# Fitting a minibinder to a DsbA-family protein

The target is a predicted dithiol-disulfide isomerase of the DsbA family from Actinomycetes, possibly one domain of a longer protein. Its binding site combines a helical surface, an adjoining loop and a stretch of strand. Every structure and outcome here is computed, with no affinity measurements behind it.

Target sequence: MTVDVTPGTVAVYTDVVCAWSTVALHRFYAARSRLGLDGAVRIDHRLFLLEDVNSFAIPMRMLNAELPVVGQLEPDLGITPWQGQPSDWPVTVLLANEAVHAAKTQSPAAAEQLDMALRLAFFRDSRCISMLHEVLDVARGCDAVDAGALAAALDDGRARGPMMADYRAHAGEVQGSPHFFLADGSDVHNPGTEQHSSAAGYPVVDSDDPSVYDDLVRRAAGMPR

Starting binder, 84 residues: MSEELSEELKKVAEELIKLAEEIKKIKDKNSEEYKKLFKKAIDIVVELMKKTGVKLLNYGVEEQKEIDKIFDVYMEIIDDRYFG

Here is the predicted structure of the unmutated complex.
Amino acid sequence: MTVDVTPGTVAVYTDVVCAWSTVALHRFYAARSRLGLDGAVRIDHRLFLLEDVNSFAIPMRMLNAELPVVGQLEPDLGITPWQGQPSDWPVTVLLANEAVHAAKTQSPAAAEQLDMALRLAFFRDSRCISMLHEVLDVARGCDAVDAGALAAALDDGRARGPMMADYRAHAGEVQGSPHFFLADGSDVHNPGTEQHSSAAGYPVVDSDDPSVYDDLVRRAAGMPR
Amino acid sequence: MSEELSEELKKVAEELIKLAEEIKKIKDKNSEEYKKLFKKAIDIVVELMKKTGVKLLNYGVEEQKEIDKIFDVYMEIIDDRYFG
Repeated sequence: MTVDVTPGTVAVYTDVVCAWSTVALHRFYAARSRLGLDGAVRIDHRLFLLEDVNSFAIPMRMLNAELPVVGQLEPDLGITPWQGQPSDWPVTVLLANEAVHAAKTQSPAAAEQLDMALRLAFFRDSRCISMLHEVLDVARGCDAVDAGALAAALDDGRARGPMMADYRAHAGEVQGSPHFFLADGSDVHNPGTEQHSSAAGYPVVDSDDPSVYDDLVRRAAGMPR
Repeated sequence: MSEELSEELKKVAEELIKLAEEIKKIKDKNSEEYKKLFKKAIDIVVELMKKTGVKLLNYGVEEQKEIDKIFDVYMEIIDDRYFG
């Protein structure tokens, strides 16, 4: 089944607790801003739900093994090993992902701002984004987001069904988080970054080229290249 | 050159081993003392990765073994707090 990509958007399959996609989205936004294309192309958030793919919650141990490495790909994000109370570990992030999808109905800008804010609340600030009150508190800090409308959308669950339908319909085409799909029919998983797991279990970055995001943004905006 | 990095990595490993021992002595994992030592261990690893992470492919086998050892001790510290 082919991923439908609306012209002027890039469909990105991702999970808010994926550190690799957090770096990737930051790089996309930075390239888009640098190229003066903020008005020409937007992210269309799609779901790649790691806890469902793996049939268990993201293990804290696994995440904390990767974050010292992944965080150094974009140090200014402040990504750090999770340091919250043990009882605050977010067992599920279905609600946090759903909140991003609910924000899409307000505007692409609302979804983009909320997505990054939720990621940083988790990766930088060690907040429990499983909890509704945490998600809404993050949303209240986002100028592009109507937190009241978001609360209402989460309460009646209107975003959950469409989000999960797209996730399940395209599971066979998505390699992982992040996976970018463009209107020209091309796709790329984790652009510009190659990595493997060391024997000790932490990631080793074989190559990393953030400049690929300039081309990705230009192609997504329909520019010649 | 690789001898300097190897000696730095050994010092980091020794420091983390000492921290792991001190952290394990603290029964109250919610105490400010525990959290301070835990954060210190995290910061050492993060700072090491700032110096070495993007250059891991340029290091020899002996440096990689020392980095593996450091990560083993680091994960022991993580395990103490979260999986004890």

The binder's second and third helices, and the loop joining them, face the target. They cover its helical surface around Arg61 and Pro68, its loop around Gln83, and its strand around Tyr202. Each mutant is made from the working design, the best binder so far, and compared with it. Mutations always refer to the binder.

## 1. What happens with K35R and Y82S?

Lys35, in helix 2, grazes the target's Gln85. Tyr82, in helix 3, packs against target Met60, Trp82 and Pro86 and hydrogen-bonds to the Gly84 backbone.

Predicted affinity decreases, so the starting binder remains the working design. Arg35 still only grazes Gln85, and Ser82 keeps just a faint contact with Met60. Serine is probably too small to cover this hydrophobic patch, though neither mutation is tested alone.

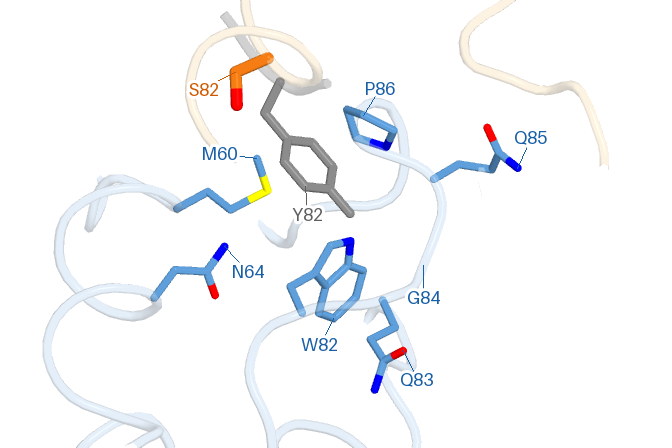
Y82S beside target Met60, Trp82, Gly84 and Pro86, with the old side chain gray, the new one orange and target residues blue. These views use one predicted model apiece and draw its polar contacts as dashes; the text goes by what most predictions agree on, which may be fewer bonds.

## 2. How does the binder respond to F38M, M49V, M75I and D79N?

In helix 2, Phe38 rests on the target's Gln83 and Met49 on its Pro68. In helix 3, Met75 packs against target Arg61 and Ala65, while Asp79 forms a salt bridge with Arg61.

Predicted affinity decreases sharply, and the mutant is dropped. Met38 has no steady contact, Val49 shifts to target Val69 and Gln72, and Ile75 keeps methionine's partners. Neutral Asn79 touches Arg61 without a salt bridge. The lost charge pair and aromatic contact may both contribute.

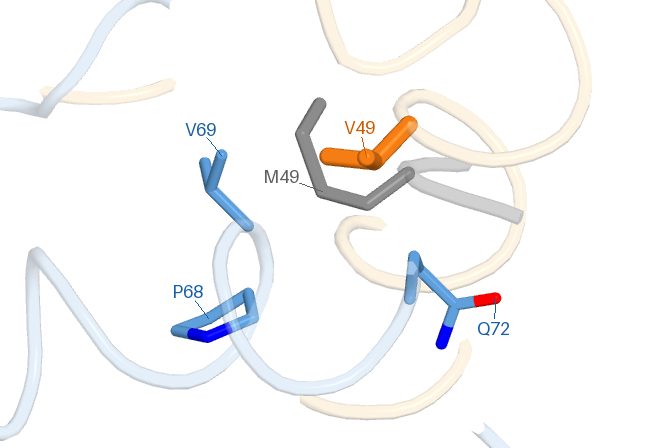
M49V with target Pro68, Val69 and Gln72.

## 3. What comes of pairing M49L with F71V?

Met49 in helix 2 and Phe71 in helix 3 both lie against the target's Pro68, and Phe71 also meets its Tyr202.

The result is a decrease in predicted affinity, leaving the working design unchanged. Leu49 retains Pro68, but Val71 reaches only Tyr202, and the binder's Ile67 loses its hold on that tyrosine. Valine likely fills too little of the space between the target's helix and strand.

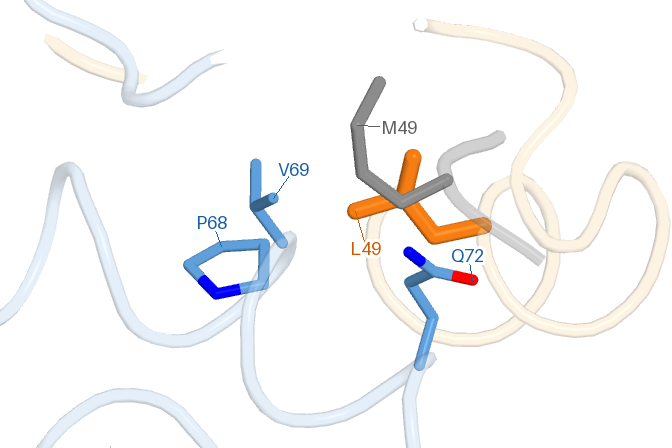
M49L with target Pro68, Val69 and Gln72.

## 4. What if D68I and D72L replace two acids with hydrophobic residues?

Both sit in helix 3. Asp68 packs against the target's Ala200 and hydrogen-bonds to its Tyr202, while Asp72 just brushes Ala200.

Predicted affinity decreases, and neither mutation is kept. Ile68 only skims Ala200 and Tyr202, and Leu72 finds no steady partner. Isoleucine cannot accept a hydrogen bond from the tyrosine hydroxyl, a plausible reason for the loss.

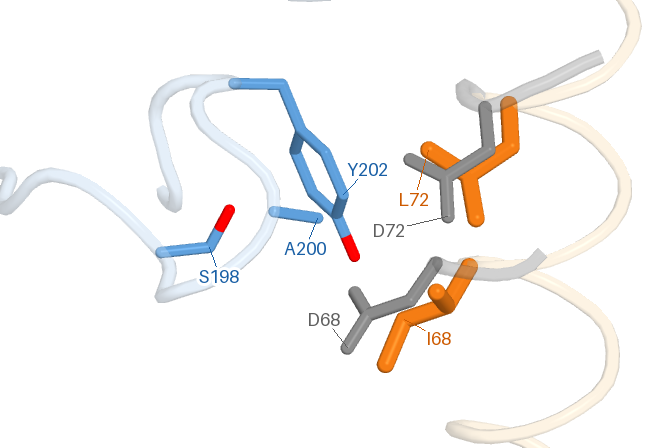
D68I and D72L near target Ser198, Ala200 and Tyr202.

## 5. How do M49F and Y82I fare together?

Met49, in helix 2, touches the target's Pro68. Tyr82, in helix 3, contacts target Met60, Trp82, Pro86 and the Gly84 backbone.

Predicted affinity increases, and this mutant becomes the working design. Phe49 spans target Pro68, Val69 and Tyr202, while Ile82 settles against Met60 and Arg61. The binder's Phe71 also gains target Ala65, Ala200 and Gly201. Broader hydrophobic packing probably outweighs the tyrosine's lost contacts, though the credit cannot be divided.

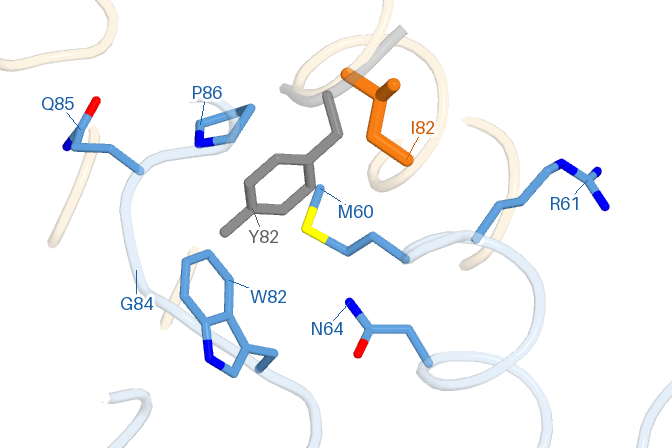
Y82I with target Met60, Arg61, Trp82, Gly84 and Pro86.

## 6. What do F49V and K55Y do?

Phe49, in helix 2, covers target Pro68, Val69 and Tyr202. Lys55, in the connecting loop, rests on the target's Ser207.

Predicted affinity decreases, so the working design stands. Val49 keeps Pro68 and Val69 but trades Tyr202 for Gln72, and Tyr55 lies on target Val205. The binder's Leu56 also slips off Tyr202 and Val204. Thinner packing around Tyr202 is a likely cause.

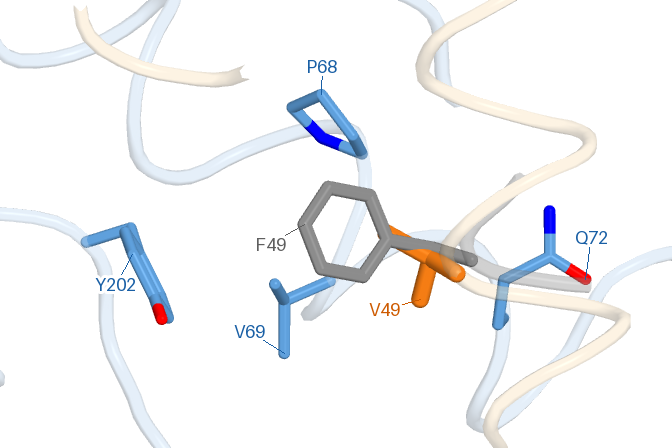
F49V with target Pro68, Val69, Gln72 and Tyr202.

## 7. What is the effect of N30F with L56A?

Asn30, in the loop before helix 2, hydrogen-bonds to the target's Gln85. Leu56, in the connecting loop, packs against target Tyr202 and Val204.

Predicted affinity is essentially unchanged, and the mutant is not adopted. Phe30 leans on Gln85, and Ala56 forms a backbone-to-backbone hydrogen bond with target Val205. These new contacts may offset the lost ones.

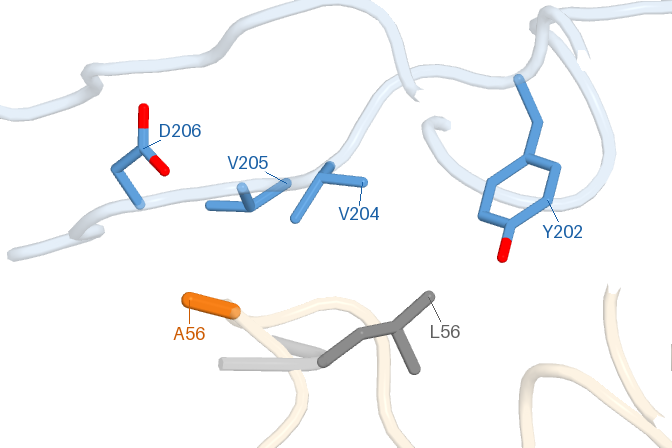
L56A with target Tyr202, Val204, Val205 and Asp206.

## 8. Where do K29E, F38I, L56G and L57G lead?

Lys29, before helix 2, brushes target Gln85, and Phe38, within that helix, lies on Gln83. In the connecting loop, Leu56 contacts target Tyr202 and Val204, and Leu57 meets Asp206.

A large decrease in predicted affinity rules this mutant out. Glu29 still brushes Gln85, Ile38 has no steady contact, and both glycines only skim Val204. Adjacent glycines remove packing and probably loosen the loop, perhaps compounding the loss at position 38.

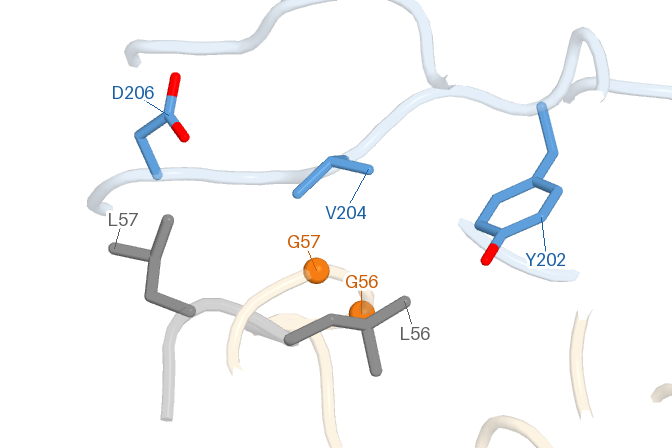
L56G and L57G with target Tyr202, Val204 and Asp206.

## 9. How does a mutant carrying K50V and D79Y behave?

Lys50, in helix 2, lightly touches the target's Gln72. Asp79, in helix 3, pairs with its Arg61.

Predicted affinity decreases steeply, and the mutant is discarded. The complex cannot be modelled with confidence, so its contacts are unknown. Tyrosine is bulky and cannot supply the salt bridge, which may be part of the explanation.

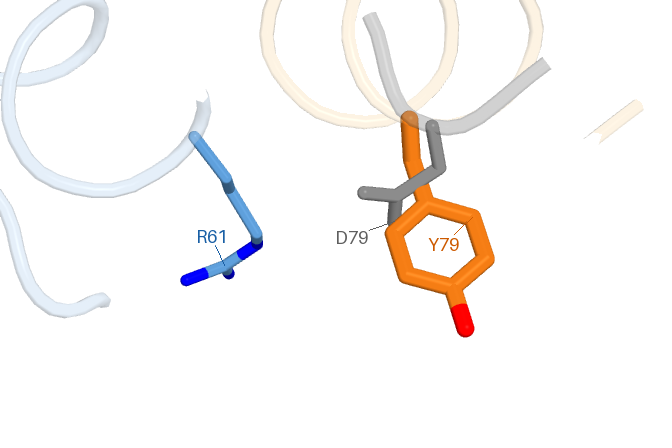
D79Y with target Arg61.

## 10. What follows from K39L and R81N?

Lys39, in helix 2, grazes target Gln83. Arg81, in helix 3, hydrogen-bonds to the target's Gly84 backbone and packs against its Pro86.

Predicted affinity holds about steady, and the working design stays. Asn81 only brushes target Met60 and Pro86. Leu39 now packs against Gln83, while the binder's Phe38 and Ile42 leave it. This edge of the site seems to accept more than one arrangement.

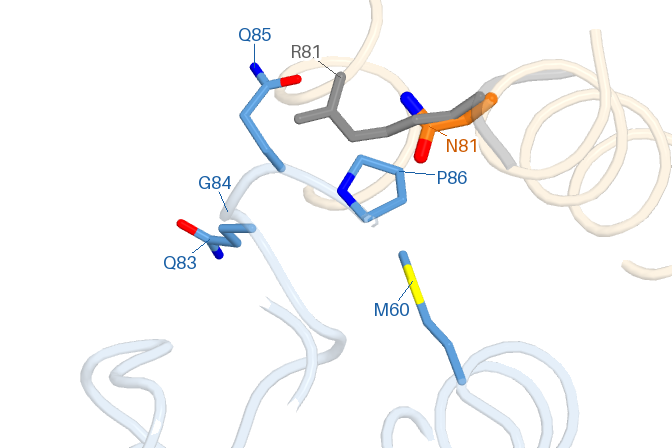
R81N with target Met60, Gln83, Gly84 and Pro86.

## 11. What do E7K, K40Q, V45I and V46M change?

Glu7 in helix 1 and Lys40 in helix 2 have no steady target contacts. Further along helix 2, Val45 rests on target Pro68, and Val46 just reaches Gln72 and Pro81.

Predicted affinity increases, and all four mutations enter the working design. Lys7 and Gln40 stay clear of the target, and Ile45 keeps Pro68. Met46 packs against Pro68 and Pro81, with a backbone hydrogen bond to Gln72. Its longer side chain plausibly fills a gap between the prolines, although it is not tested alone.

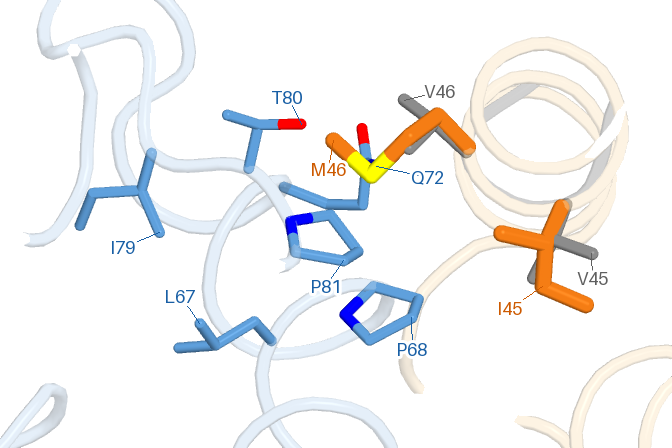
V46M and V45I with target Pro68, Gln72 and Pro81.

## 12. How do K29R, N30L, F49Q and I82R play out?

Before helix 2, Lys29 brushes the target's Gln85 and Asn30 hydrogen-bonds to it. Phe49, in helix 2, covers target Pro68, Val69 and Tyr202, and Ile82, in helix 3, meets Met60 and Arg61.

Predicted affinity decreases greatly, and nothing is carried forward. No reliable binding arrangement emerges, so any explanation is tentative. Gln49 would bring a polar group to a hydrophobic patch, and Arg82 a positive charge near the target's Arg61.

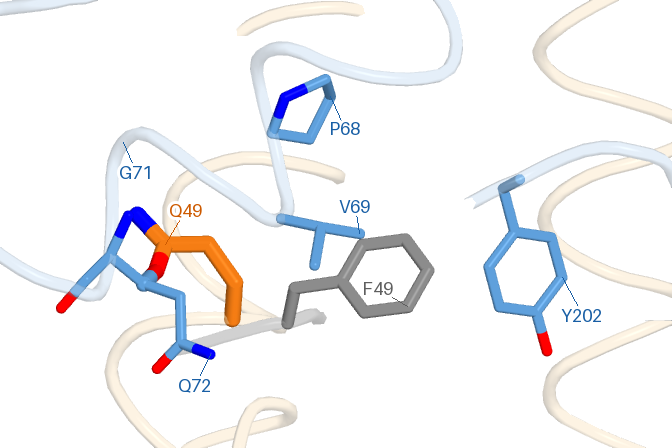
F49Q with target Pro68, Val69, Gln72 and Tyr202.

## 13. What happens when F38L accompanies M75Y?

Phe38, in helix 2, lies on target Gln83. Met75, in helix 3, packs against target Arg61 and Ala65.

Predicted affinity decreases by a wide margin, so the working design is retained. Leu38 has no steady contact. Tyr75 keeps methionine's partners and adds packing and a hydrogen bond to the backbone of target Ala200. However, the binder's Phe49 loses Tyr202 and its Val54 loses Val205. The bulkier tyrosine may shift the binder, though F38L could share the blame.

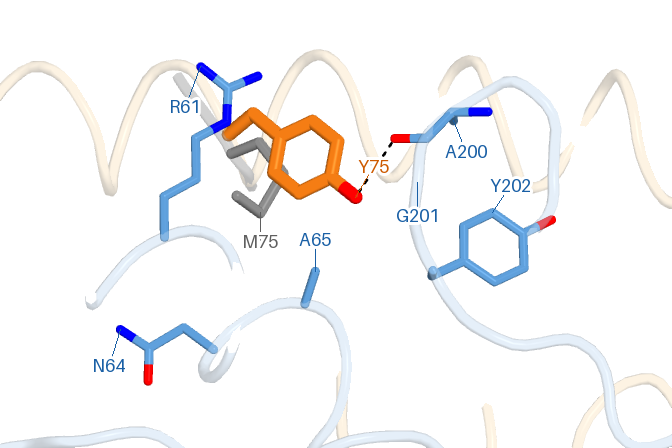
M75Y with target Arg61, Ala65, Ala200 and Tyr202.

## 14. What do G53V and V54Y do in the connecting loop?

Gly53 has no steady target contact. Val54 packs against target Val69, Gln72, Leu73 and Val205, and shares a backbone hydrogen bond with Val205.

Predicted affinity increases, making this the working design. Val53 takes over packing on Gln72 and Val205, while Tyr54 lies against Leu73 and target Asp208 and hydrogen-bonds to the latter. The wider coverage apparently outweighs losing the backbone bond and the bond from binder Gln64 to target Tyr202.

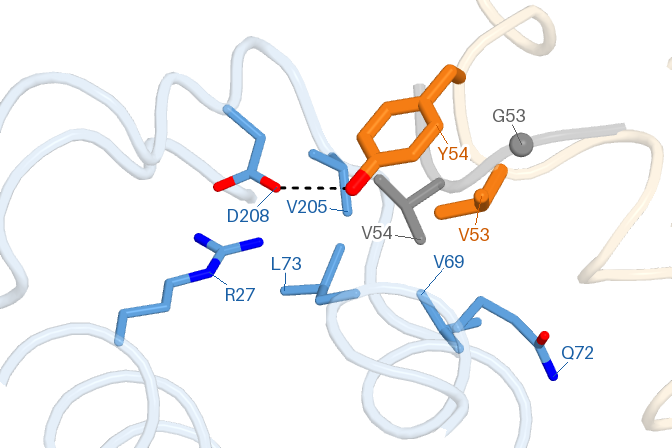
V54Y and G53V with target Gln72, Leu73, Val205 and Asp208, with the old binder overlaid on the new pose.

## 15. How does the design take N30Y and Y74H?

Asn30, before helix 2, hydrogen-bonds to target Gln85. Tyr74, in helix 3, packs against target Asn64 and Pro68 and hydrogen-bonds to the Asn64 backbone.

Predicted affinity decreases sharply, and the mutant is set aside. Its placement on the target is uncertain. Since position 30 accepts an aromatic ring in mutant 7, suspicion falls on His74, which may be too short to reproduce tyrosine's contacts.

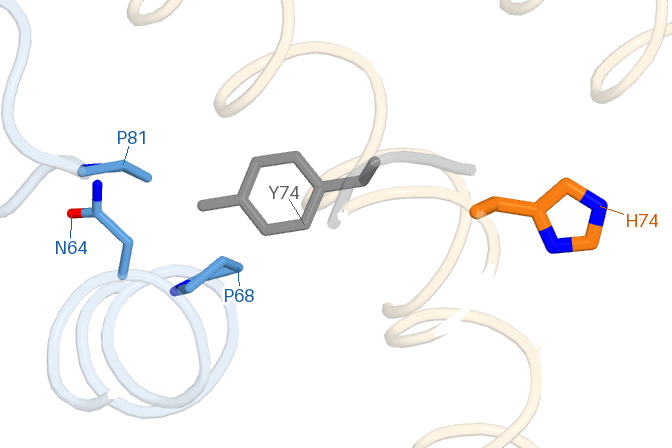
Y74H with target Asn64, Pro68 and Pro81, with the mutant overlaid on the earlier design's pose.

## 16. What results from F49I and L57M?

Phe49, in helix 2, spans target Pro68, Val69 and Tyr202. Leu57, in the connecting loop, meets target Val204 and Asp206.

The decrease in predicted affinity is large, and the working design stays. Like valine before it, Ile49 touches Gln72 instead of Tyr202. Met57 shifts to target Val205, Asp206 and Ser207, and the binder's Phe71 gains Pro68 but loses Ala200 and Gly201. Aromatic reach at position 49 again appears useful, though L57M may also contribute.

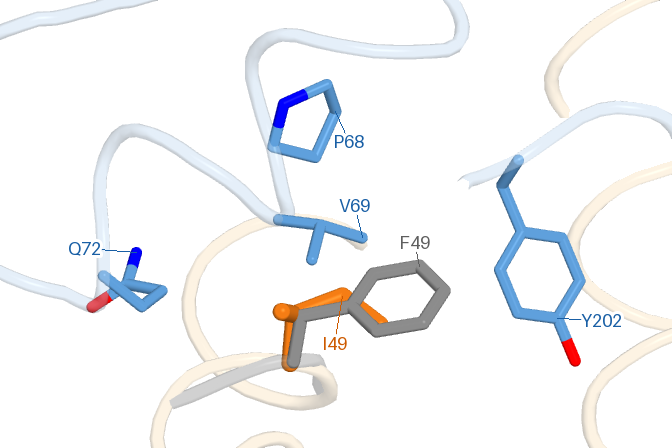
F49I with target Pro68, Val69, Gln72 and Tyr202.

## 17. What about K39E, K50I, Y54F and D79E?

In helix 2, Lys39 and Lys50 graze target Gln83 and Gln72, respectively. Tyr54, in the connecting loop, contacts target Leu73 and hydrogen-bonds to Asp208. Asp79, in helix 3, pairs with target Arg61.

Predicted affinity decreases steeply, and the mutant is rejected. No trustworthy pose is available to explain why. Phe54 lacks the hydroxyl that bonds to Asp208, and Glu79, though still negative, may be too long for the original salt-bridge geometry.

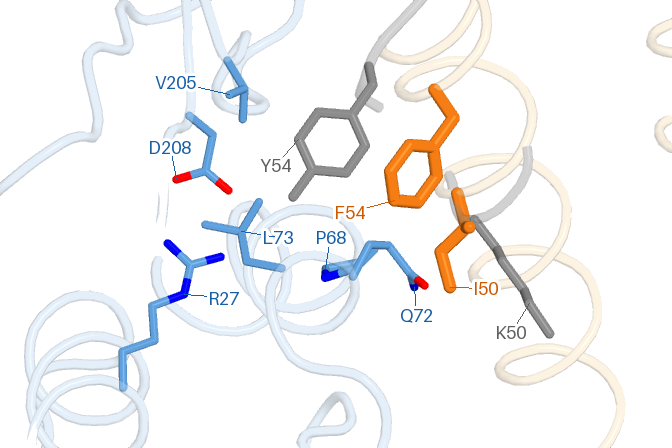
Y54F and K50I with target Gln72, Leu73 and Asp208, with the mutant overlaid on the earlier design's pose.

## Which design comes out best?

Mutant 14 does, carrying E7K, K40Q, V45I, V46M, M49F, G53V, V54Y and Y82I. Its predicted affinity is far above the starting binder's, and its interface is modelled with confidence.

Final binder: MSEELSKELKKVAEELIKLAEEIKKIKDKNSEEYKKLFKQAIDIIMELFKKTVYKLLNYGVEEQKEIDKIFDVYMEIIDDRIFG

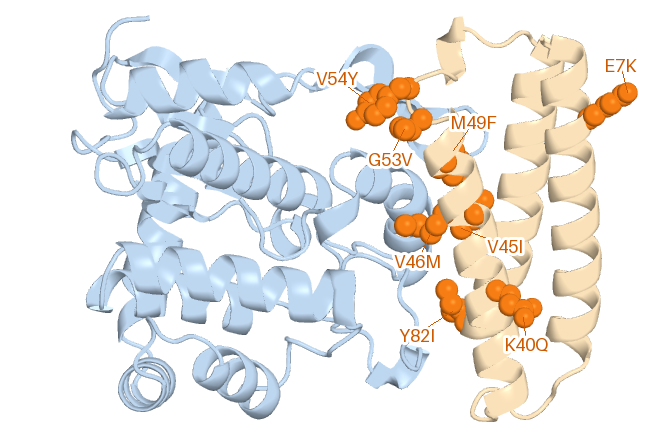
The final complex, with the target pale blue, the binder pale orange and side chains that differ from the start as orange spheres.

## What does this target want from a binder?

Because every mutant combines mutations, preferences at single positions are inferences. The predictions favor a hydrophobic center over the target's Pro68 and Tyr202: aromatic rings at binder positions 49 and 71, with Ile45 and the long side chain of Met46 alongside. They also favor binder Val53 and Tyr54 reaching toward target Val205 and Asp208, and binder Met75 and Ile82 packing near target Arg61.

Around that center, the predictions favor keeping specific polar pairs: binder Asp68 with target Tyr202, binder Tyr74 with the target's Asn64 backbone, and binder Asp79 with target Arg61. Binder positions 30, 56 and 81 appear more forgiving.

The models disfavor mutants with smaller or polar residues at binder positions 49 or 71, serine or arginine at 82, tyrosine at 75, or glycines at both 56 and 57. Every mutant replacing the binder's Phe38 or Asp79 also shows a large decrease in predicted affinity, so both are best kept.